Side-chain swaps in an antibody Fv modelled against a bacterial transcriptional regulator

The target was a transcriptional regulator from Pseudoalteromonadaceae, possibly a single domain of it.

Target sequence: MKNNALKKAINIFGDQTSLSKAIGCSQQNISYWLKTGKVAADKVIPLERATGIPRYEFRPDIFPDDNDNNKRAA

Starting Fv, numbered sequentially along each chain: VH: QVQLVESGGGLVQPGGSLRLSCAASGFTFRYGEMSWVRQAPGKGLEWVSAILVTDGETYYADSVKGRFTISRDNSKNTLYLQMNSLRAEDTAVYYCARRVYDRYADRLEVVWGQGTLVTVSS VL: QSALTQPASVSGSPGQSITISCTGTSSDVEGYSVGSWYQQHPGKAPKLMIYGVSTRPSGVSNRFSGSKSGNTASLTISGLQAGDEADYYCSSFDASTTLYVFGTGTKVEIK

The two are predicted to dock like this:
């Protein structure tokens, strides 16, 4: 499902404006990412810090799940 | 059950150093945010430092920057706080905390340790 | 660290509702996004009661509710009980400064 992590983040903060303040962007940025299905790369770690949601749930294309990498590396 | 246990607190003179440990059990350090939060006697909570376990990125309050170093040892499931150049105003109970989104419960989980007392006095 | 201002104390009678306010001063035009509330009994570690403005974690009674209006967050305790006597702290994370901040703390008293 597109935008599952971003929608969870919005629900955690109650609305897009509250989330935007917590991660240092505009409400319009969040609305745009909902539309494109892709949060900005430089906001992924702020999103993880603000919500506790791991970075690979927002942008797995940039941040792959370390558990899978660790298994393959062994 | 997730548990955090702090140790290493004690009495130290101004200018001295102390290293706090936070032993974690009930989970493996893989991701999440680990923090140190302190509380001076009779005072409120003050955030001190945090580390993102995934990549080791660290953050510090201005009051401790340059004097304190947060770190972790994933093989020992332990978080550390190295405190140098200690001052009387660093006297506090130091808590370790873990903040992580539990994707099965679909909720944020925050776990605190019991705290360890650091006293900085002549 | 930036201040989040709370009243020093709030009191109520058993069974009543009380509300604790938490107001931030902006380090930019829009103010802080207050997102969490912690309860602390004497001699104990804090416990997360509310995160993300209004969400309750596992094991927190629905008597605790959070809300926000403008630059002020509120924690409401309904059906006040003796076990609710504690200190309460709001907190905020600001990604632009990378700082967490706790509010000044509110002591809840049952009278």
């Amino acid at each position: 499902m597109k935008n599952n992590a971003l929608k969870k983040a919005i629900n955690i903060f109650g609305d897009q404006t509250s989330l935007s303040k917590a991660i240092g962007c505009s409400q319009q940025n969040i609305s745009y990412w909902l539309k494109t299905g892709k949060v900005a790369a430089d906001k992924v770690i702020p999103l993880e810090r603000a919500t506790g949601i791991p970075r690979y749930e927002f942008r797995p294309d940039i941040f792959p799940d370390d558990n899978d990498n660790n298994k393959r590396a062994a | 059950q997730v548990q955090l246990v702090e140790s290493g607190g004690g009495l130290v003179q101004p200018g001295g150093s102390l290293r706090l440990s936070c032993a974690a059990s009930g989970f493996t350090f893989r991701y999440g945010e680990m923090s140190w939060v302190r509380q001076a006697p009779g005072k409120g909570l003050e955030w001190v430092s945090a580390i993102l376990v995934t990549d080791g990125e660290t953050y510090y309050a201005d009051s401790v920057k340059g004097r304190f170093t947060i770190s972790r040892d994933n093989s020992k499931n332990t978080l550390y706080l190295q405190m140098n150049s200690l001052r009387a105003e660093d006297t506090a109970v130091y808590y370790c905390a873990r903040r992580v989104y539990d994707r099965y419960a679909d909720r944020l989980e925050v776990v605190w340790g019991q705290g360890t007392l650091v006293t900085v006095s002549s | 660290q930036s201040a989040l201002t709370q009243p020093a104390s709030v009191s109520g009678s058993p069974g009543q509702s009380i509300t604790i306010s938490c107001t931030g001063t902006s380090s930019d035009v829009e103010g802080y996004s207050v997102g969490s509330w912690y309860q602390q009994h004497p001699g104990k570690a804090p416990k997360l009661m509310i995160y993300g403005v209004s969400t309750r974690p596992s094991g927190v009674s629905n008597r605790f509710s959070g809300s926000k209006s403008g630059n002020t967050a509120s924690l409401t305790i309904s059906g006040l009980q003796a076990g609710d006597e504690a200190d309460y702290y709001c907190s905020s994370f600001d990604a632009s400064t990378t700082l967490y901040v706790f509010g000044t703390g509110t002591k809840v008293e049952i009278k």

All structures and binding outcomes were estimated by computation, and none was measured.

1. The first mutant combined heavy-chain L52M and D106N. L52, in CDR-H2, had rested against target R49, and D106, in CDR-H3, had formed a salt bridge with target K8. Predicted binding was about unchanged, and the starting design was retained. M52 also reached target E48, while N106 hydrogen-bonded to K8, suggesting that a negative charge there was dispensable.

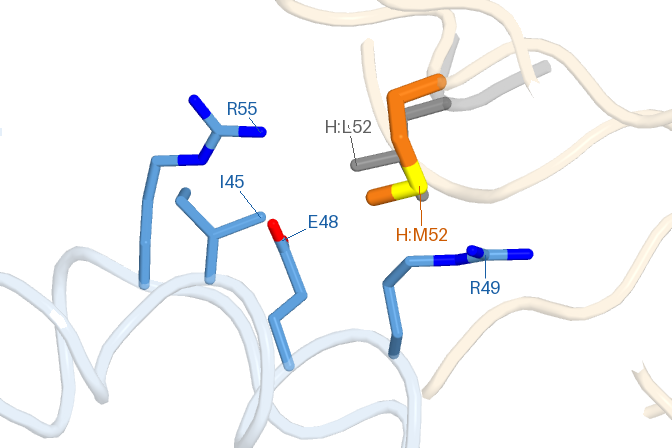
Heavy-chain L52M near target E48 and R49, with the old side chain gray, the new one orange and target residues blue. Each close-up shows one of several predicted models, with close polar atoms joined by dashes; the text counts only contacts that most of the models share.

2. Heavy-chain R103S replaced a CDR-H3 arginine that had paired with target E57. The swap was predicted to make the Fv bind better, and it was carried forward. S103 hydrogen-bonded to both target K8 and E57. A small, neutral polar group probably suited these opposite charges better than arginine, which would attract the glutamate but repel the lysine.

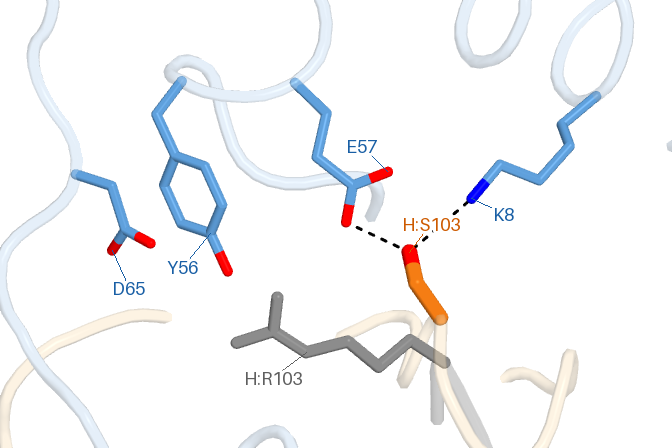
Heavy-chain R103S near target K8 and E57.

3. Heavy-chain E33V and V100E were joined by light-chain F93Y. E33, in CDR-H1, had formed a salt bridge with target R49; V100 had grazed target G52 and P54; and F93, in CDR-L3, had lain against target R49 and A50. The swaps enhanced predicted affinity, and all were kept. In a shifted pose, Y93 settled against target F13, A22 and A50, whereas V33 made only marginal contact and E100 none that lasted. The ring's nonpolar surroundings may have helped, although no swap was isolated.

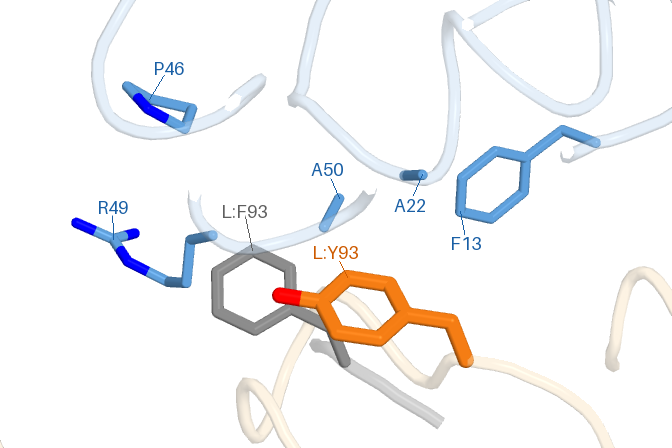
Light-chain F93Y near target F13, A22, R49 and A50.

4. This mutant carried heavy-chain L52V and L108F. L52 had by then lain against target E48, and L108, in CDR-H3, against target I12. Relative to the best design so far, computed binding stayed much the same, and neither swap was adopted. The shorter V52 scarcely reached the target, while F108 maintained contact with I12. Both positions appeared to tolerate some variation in hydrophobic size.

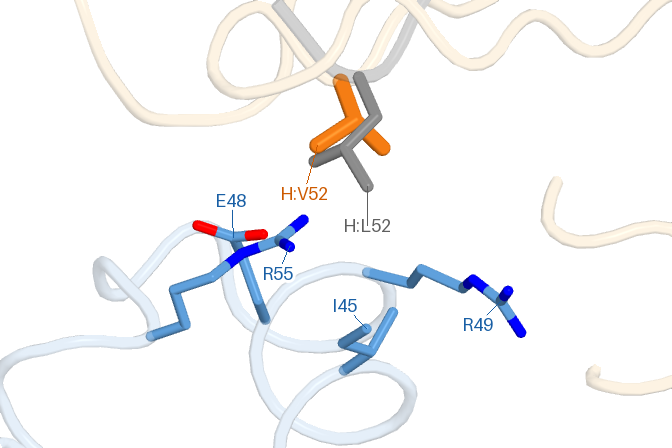
Heavy-chain L52V near target E48, R49 and R55.

5. Heavy-chain S103D was paired with light-chain D28W. S103 had hydrogen-bonded to target K8, while D28, in CDR-L1, had no lasting target contact. The mutant was predicted to bind more loosely than the best design so far and was dropped. The pose moved, and D103 formed a salt bridge with K8 but lay close to the likewise negative target E57. As with arginine, a charge here plausibly suited one neighbour at the other's expense, though W28, still without steady contact, could have contributed.

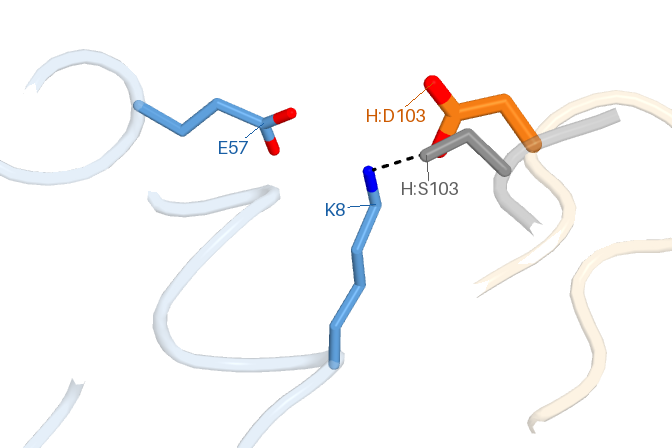
Heavy-chain S103D near target K8 and E57.

6. Light-chain Y93L replaced the ring lying against target F13, A22 and A50. Applied to the best design so far, it strongly disfavored binding in the model and was rejected. L93 touched the same residues, so the contacts alone did not explain the loss. Tyrosine's particular shape or hydroxyl group may have mattered beyond its hydrophobicity.

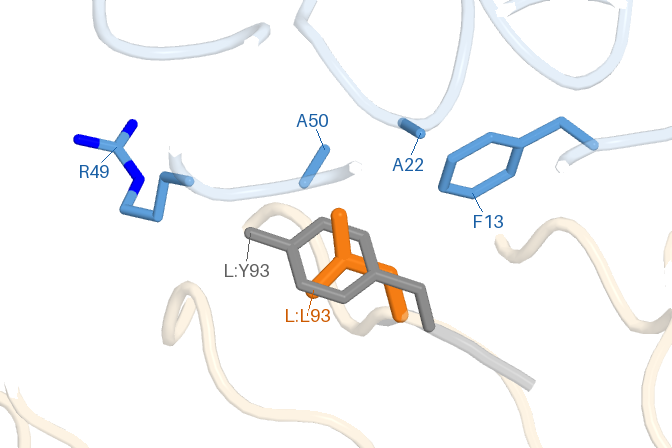
Light-chain Y93L near target F13, A22 and A50.

7. Heavy-chain R30Q and Y31R, in CDR-H1, accompanied light-chain framework Y51V. R30 had paired with target D65 and touched N67; Y31 had covered target P54 and Y56 and hydrogen-bonded to D65; Y51 had rested on target I12. Predicted binding weakened greatly, and the mutant was discarded. Q30 lost the salt bridge, R31 retained only P54, and V51 hardly reached I12. Losing the charge pair or either aromatic surface could have been responsible.

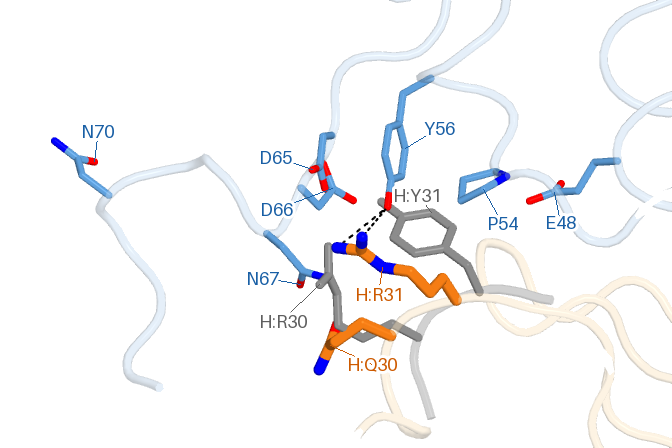
Heavy-chain Y31R and R30Q near target P54, Y56, D65 and N67.

8. Heavy-chain Y31W and Y59D came next. Y31 had contacted target P54, Y56 and D65, while Y59, in CDR-H2, had lain along target R49 and hydrogen-bonded to it. The pair was expected to make the Fv bind better, and this mutant became the best design so far. W31 spread across target P54, R55 and Y56, D59 formed a salt bridge with R49, and the heavy-chain G32 backbone gained a hydrogen bond to target E48. The broader ring and the complementary charge were both plausible causes.

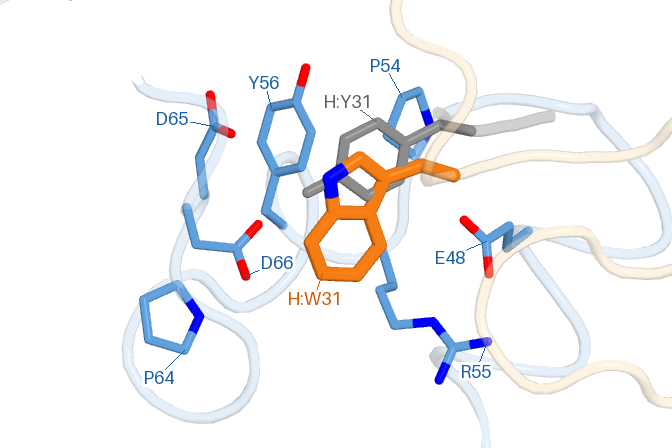
Heavy-chain Y31W near target P54, R55 and Y56.

9. Heavy-chain Y101S was combined with light-chain Y100Q. Y101, in CDR-H3, had lain against target K8 and I12, and Y100, in CDR-L3, had hydrogen-bonded to the backbone of target A50. The swaps sharply reduced predicted affinity and were not kept. S101 touched target I53 instead, and Q100 held no steady contact. Smaller polar side chains probably could not replace the tyrosines' coverage and reach, although their separate costs were unresolved.

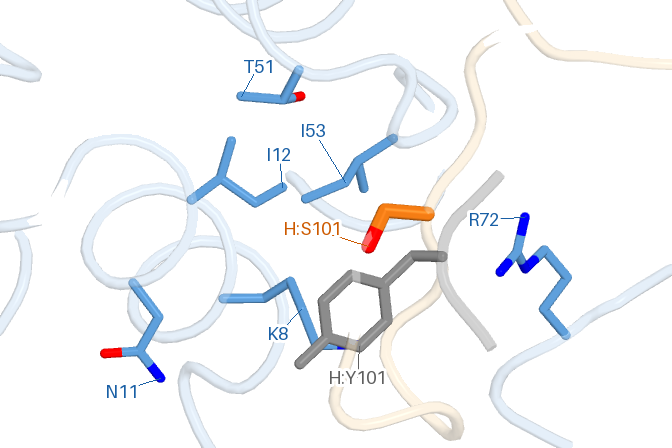
Heavy-chain Y101S near target K8, I12 and I53.

10. Heavy-chain R30Y was made with light-chain Y51F and Y100F. R30 had paired with target D66 and touched N67, Y51 had rested on target I12, and Y100 had bonded to the target A50 backbone. Relative to the best design so far, modelled binding deteriorated, and the swaps were set aside. F51 stayed on I12, but Y30 had no stable contact and F100, lacking a hydroxyl, only brushed A50. The missing polar interactions were the likely cost.

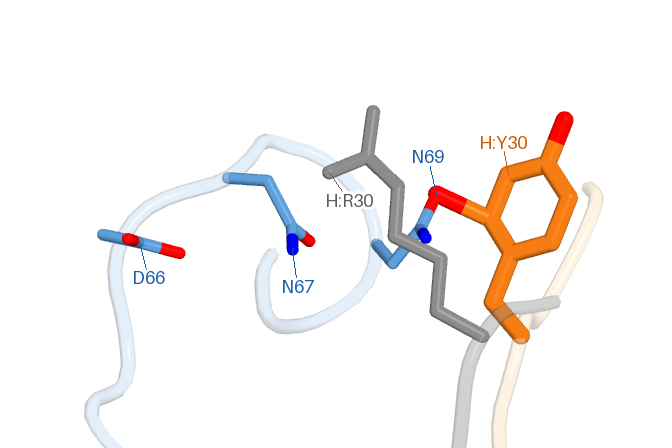
Heavy-chain R30Y near target D66 and N67.

11. Heavy-chain Y101Q and light-chain Y93L replaced the tyrosines lying against target K8 and I12 and against target F13, A22 and A50, respectively. The mutant was predicted to bind far more loosely than the best design so far and was dropped. Q101 touched target I12 and I53 but not K8, while L93 kept the same partners. Since Y93L alone had produced a large predicted loss, little could be concluded about glutamine.

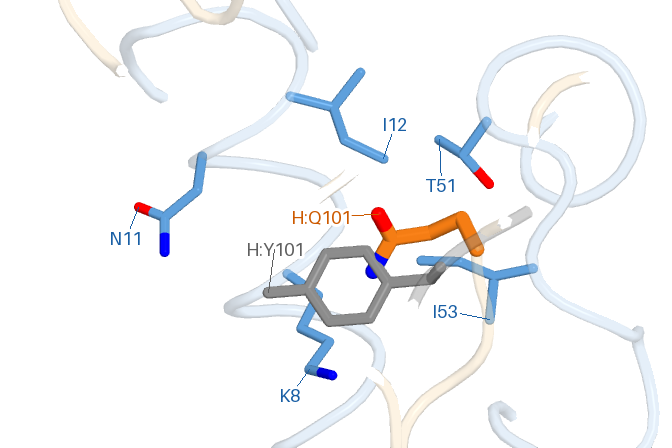
Heavy-chain Y101Q near target K8, I12 and I53.

12. This mutant carried heavy-chain R30E, S103L and D106E. R30 had engaged target D66 and N67, S103 had hydrogen-bonded to target K8, and D106 had only skimmed that lysine. Applied to the best design so far, the swaps disfavored predicted binding and were rejected. E30 lost the salt bridge, L103 lay against target E57, and E106 against K8. An acid facing an acidic loop and a hydrophobic group between charges both seemed poor matches.

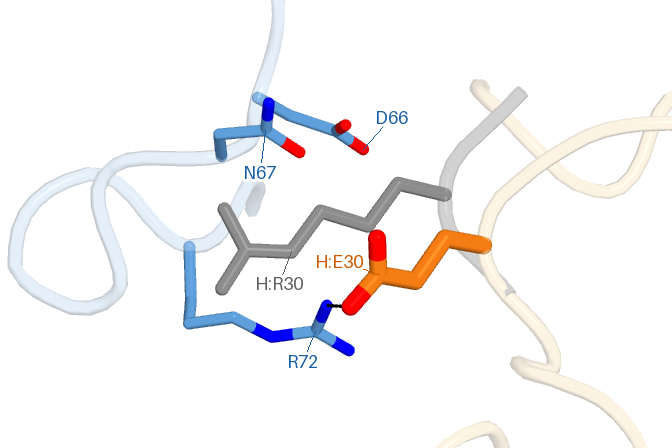
Heavy-chain R30E near target D66, N67 and R72.

13. Light-chain G52R and Y93R were introduced together. G52, in CDR-L2, had shared a backbone hydrogen bond with target I12, and Y93 had contacted target F13, A22 and A50. Predicted binding weakened drastically, and the mutant was discarded. No reliable pose emerged, so new contacts could not be assigned. Arginine might have crowded the close backbone approach or placed a charge against a nonpolar patch.

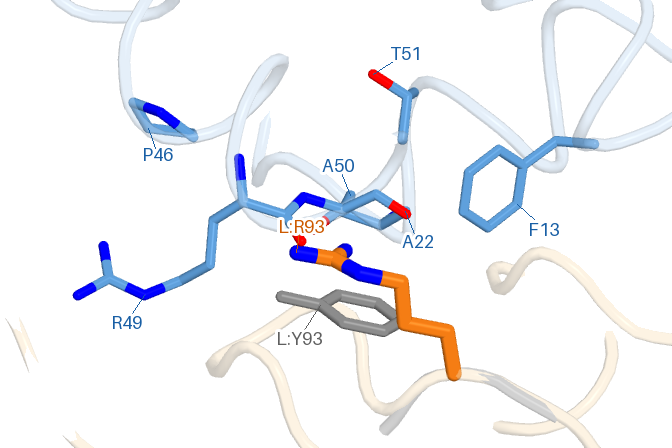
Light-chain Y93R, laid onto the earlier design's pose, near target F13, A22 and A50.

14. Light-chain G52K, Y93F and A95G were then combined. G52 had bonded to the target I12 backbone, Y93 had lain against target F13, A22 and A50, and A95 had touched A22. The swaps were expected to make the Fv bind much worse and were not kept. The model again could not place the Fv with confidence. Because phenylalanine had occupied position 93 in the starting complex, suspicion fell on replacing G52, although this was never tested alone.

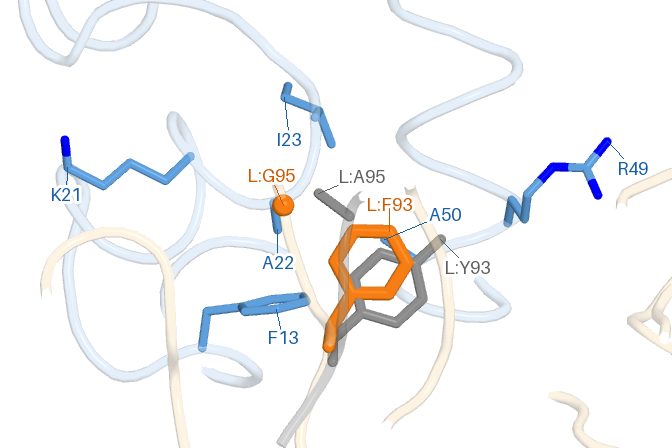
Light-chain Y93F and A95G near target F13, A22 and A50.

15. Heavy-chain E57R reversed a CDR-H2 charge that had paired with target R49. The swap was roughly neutral for predicted affinity and was not adopted. R57 lay against target I45 and R49, close to the similarly charged target R55. The new packing may have offset the less favorable charge, with heavy-chain D59 still available to pair with R49.

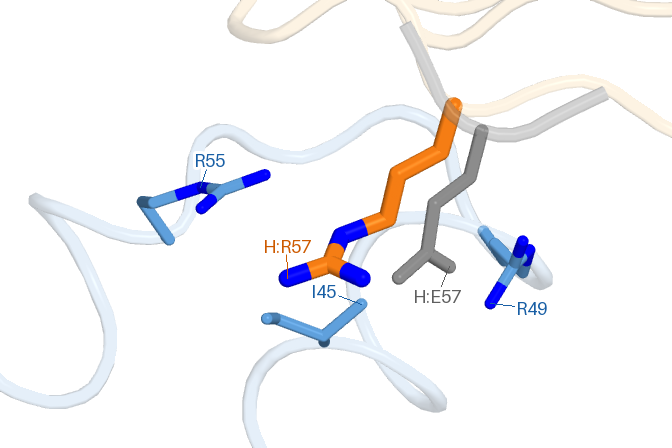
Heavy-chain E57R near target I45, R49 and R55.

16. Heavy-chain T54S and L108T accompanied light-chain Y93W. T54, in CDR-H2, had touched target R55, L108 had rested on target I12, and Y93 had contacted target F13, A22 and A50. Relative to the best design so far, computed binding deteriorated severely, and the mutant was rejected. W93 added contact with target R49 and a hydrogen bond to the A22 backbone, but S54 lost steady contact, T108 barely reached I12, and heavy-chain Y101 left I12. Thinner coverage of I12 or an oversized ring could have been responsible.

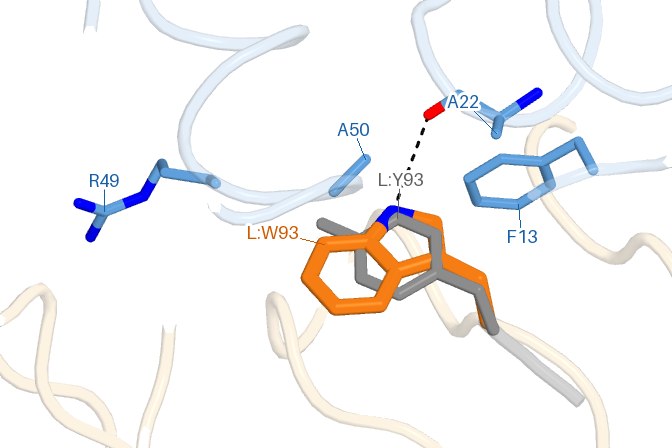
Light-chain Y93W near target F13, A22, R49 and A50.

The best design overall was mutant 8, carrying heavy-chain Y31W, E33V, Y59D, V100E and R103S and light-chain F93Y. It was predicted to bind far better than the starting Fv, with a confidently modelled interface.

Final sequence: VH: QVQLVESGGGLVQPGGSLRLSCAASGFTFRWGVMSWVRQAPGKGLEWVSAILVTDGETDYADSVKGRFTISRDNSKNTLYLQMNSLRAEDTAVYYCARREYDSYADRLEVVWGQGTLVTVSS VL: QSALTQPASVSGSPGQSITISCTGTSSDVEGYSVGSWYQQHPGKAPKLMIYGVSTRPSGVSNRFSGSKSGNTASLTISGLQAGDEADYYCSSYDASTTLYVFGTGTKVEIK

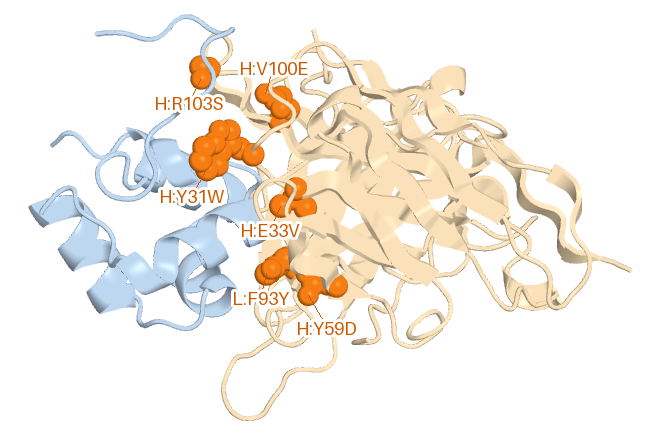
The final complex, with the target pale blue, the Fv pale orange and side chains differing from the start as orange spheres.

The predictions favored covering the target's nonpolar helical surfaces with well-fitted side chains. Tyrosine was preferred at light-chain 93, against target F13, A22 and A50, where even leucine was costly. Target I12 appeared to need aromatic or bulky hydrophobic residues at heavy-chain 101 and 108 and light-chain 51, with glycine at light-chain 52. A broad ring at heavy-chain 31 suited target P54, R55 and Y56.

Among polar contacts, the predictions favored neutral serine at heavy-chain 103, near target K8 and E57. They also supported arginine at heavy-chain 30 for the target's acidic D65–D66 loop, aspartate at heavy-chain 59 for target R49, and tyrosine at light-chain 100 for the target A50 backbone, though these rested on combined swaps. Heavy-chain 52, 57 and 106 seemed more permissive. The changes to avoid, by these predictions, were a charge at heavy-chain 103, a long basic residue at light-chain 52, loss of heavy-chain R30, and small replacements for the interface aromatics.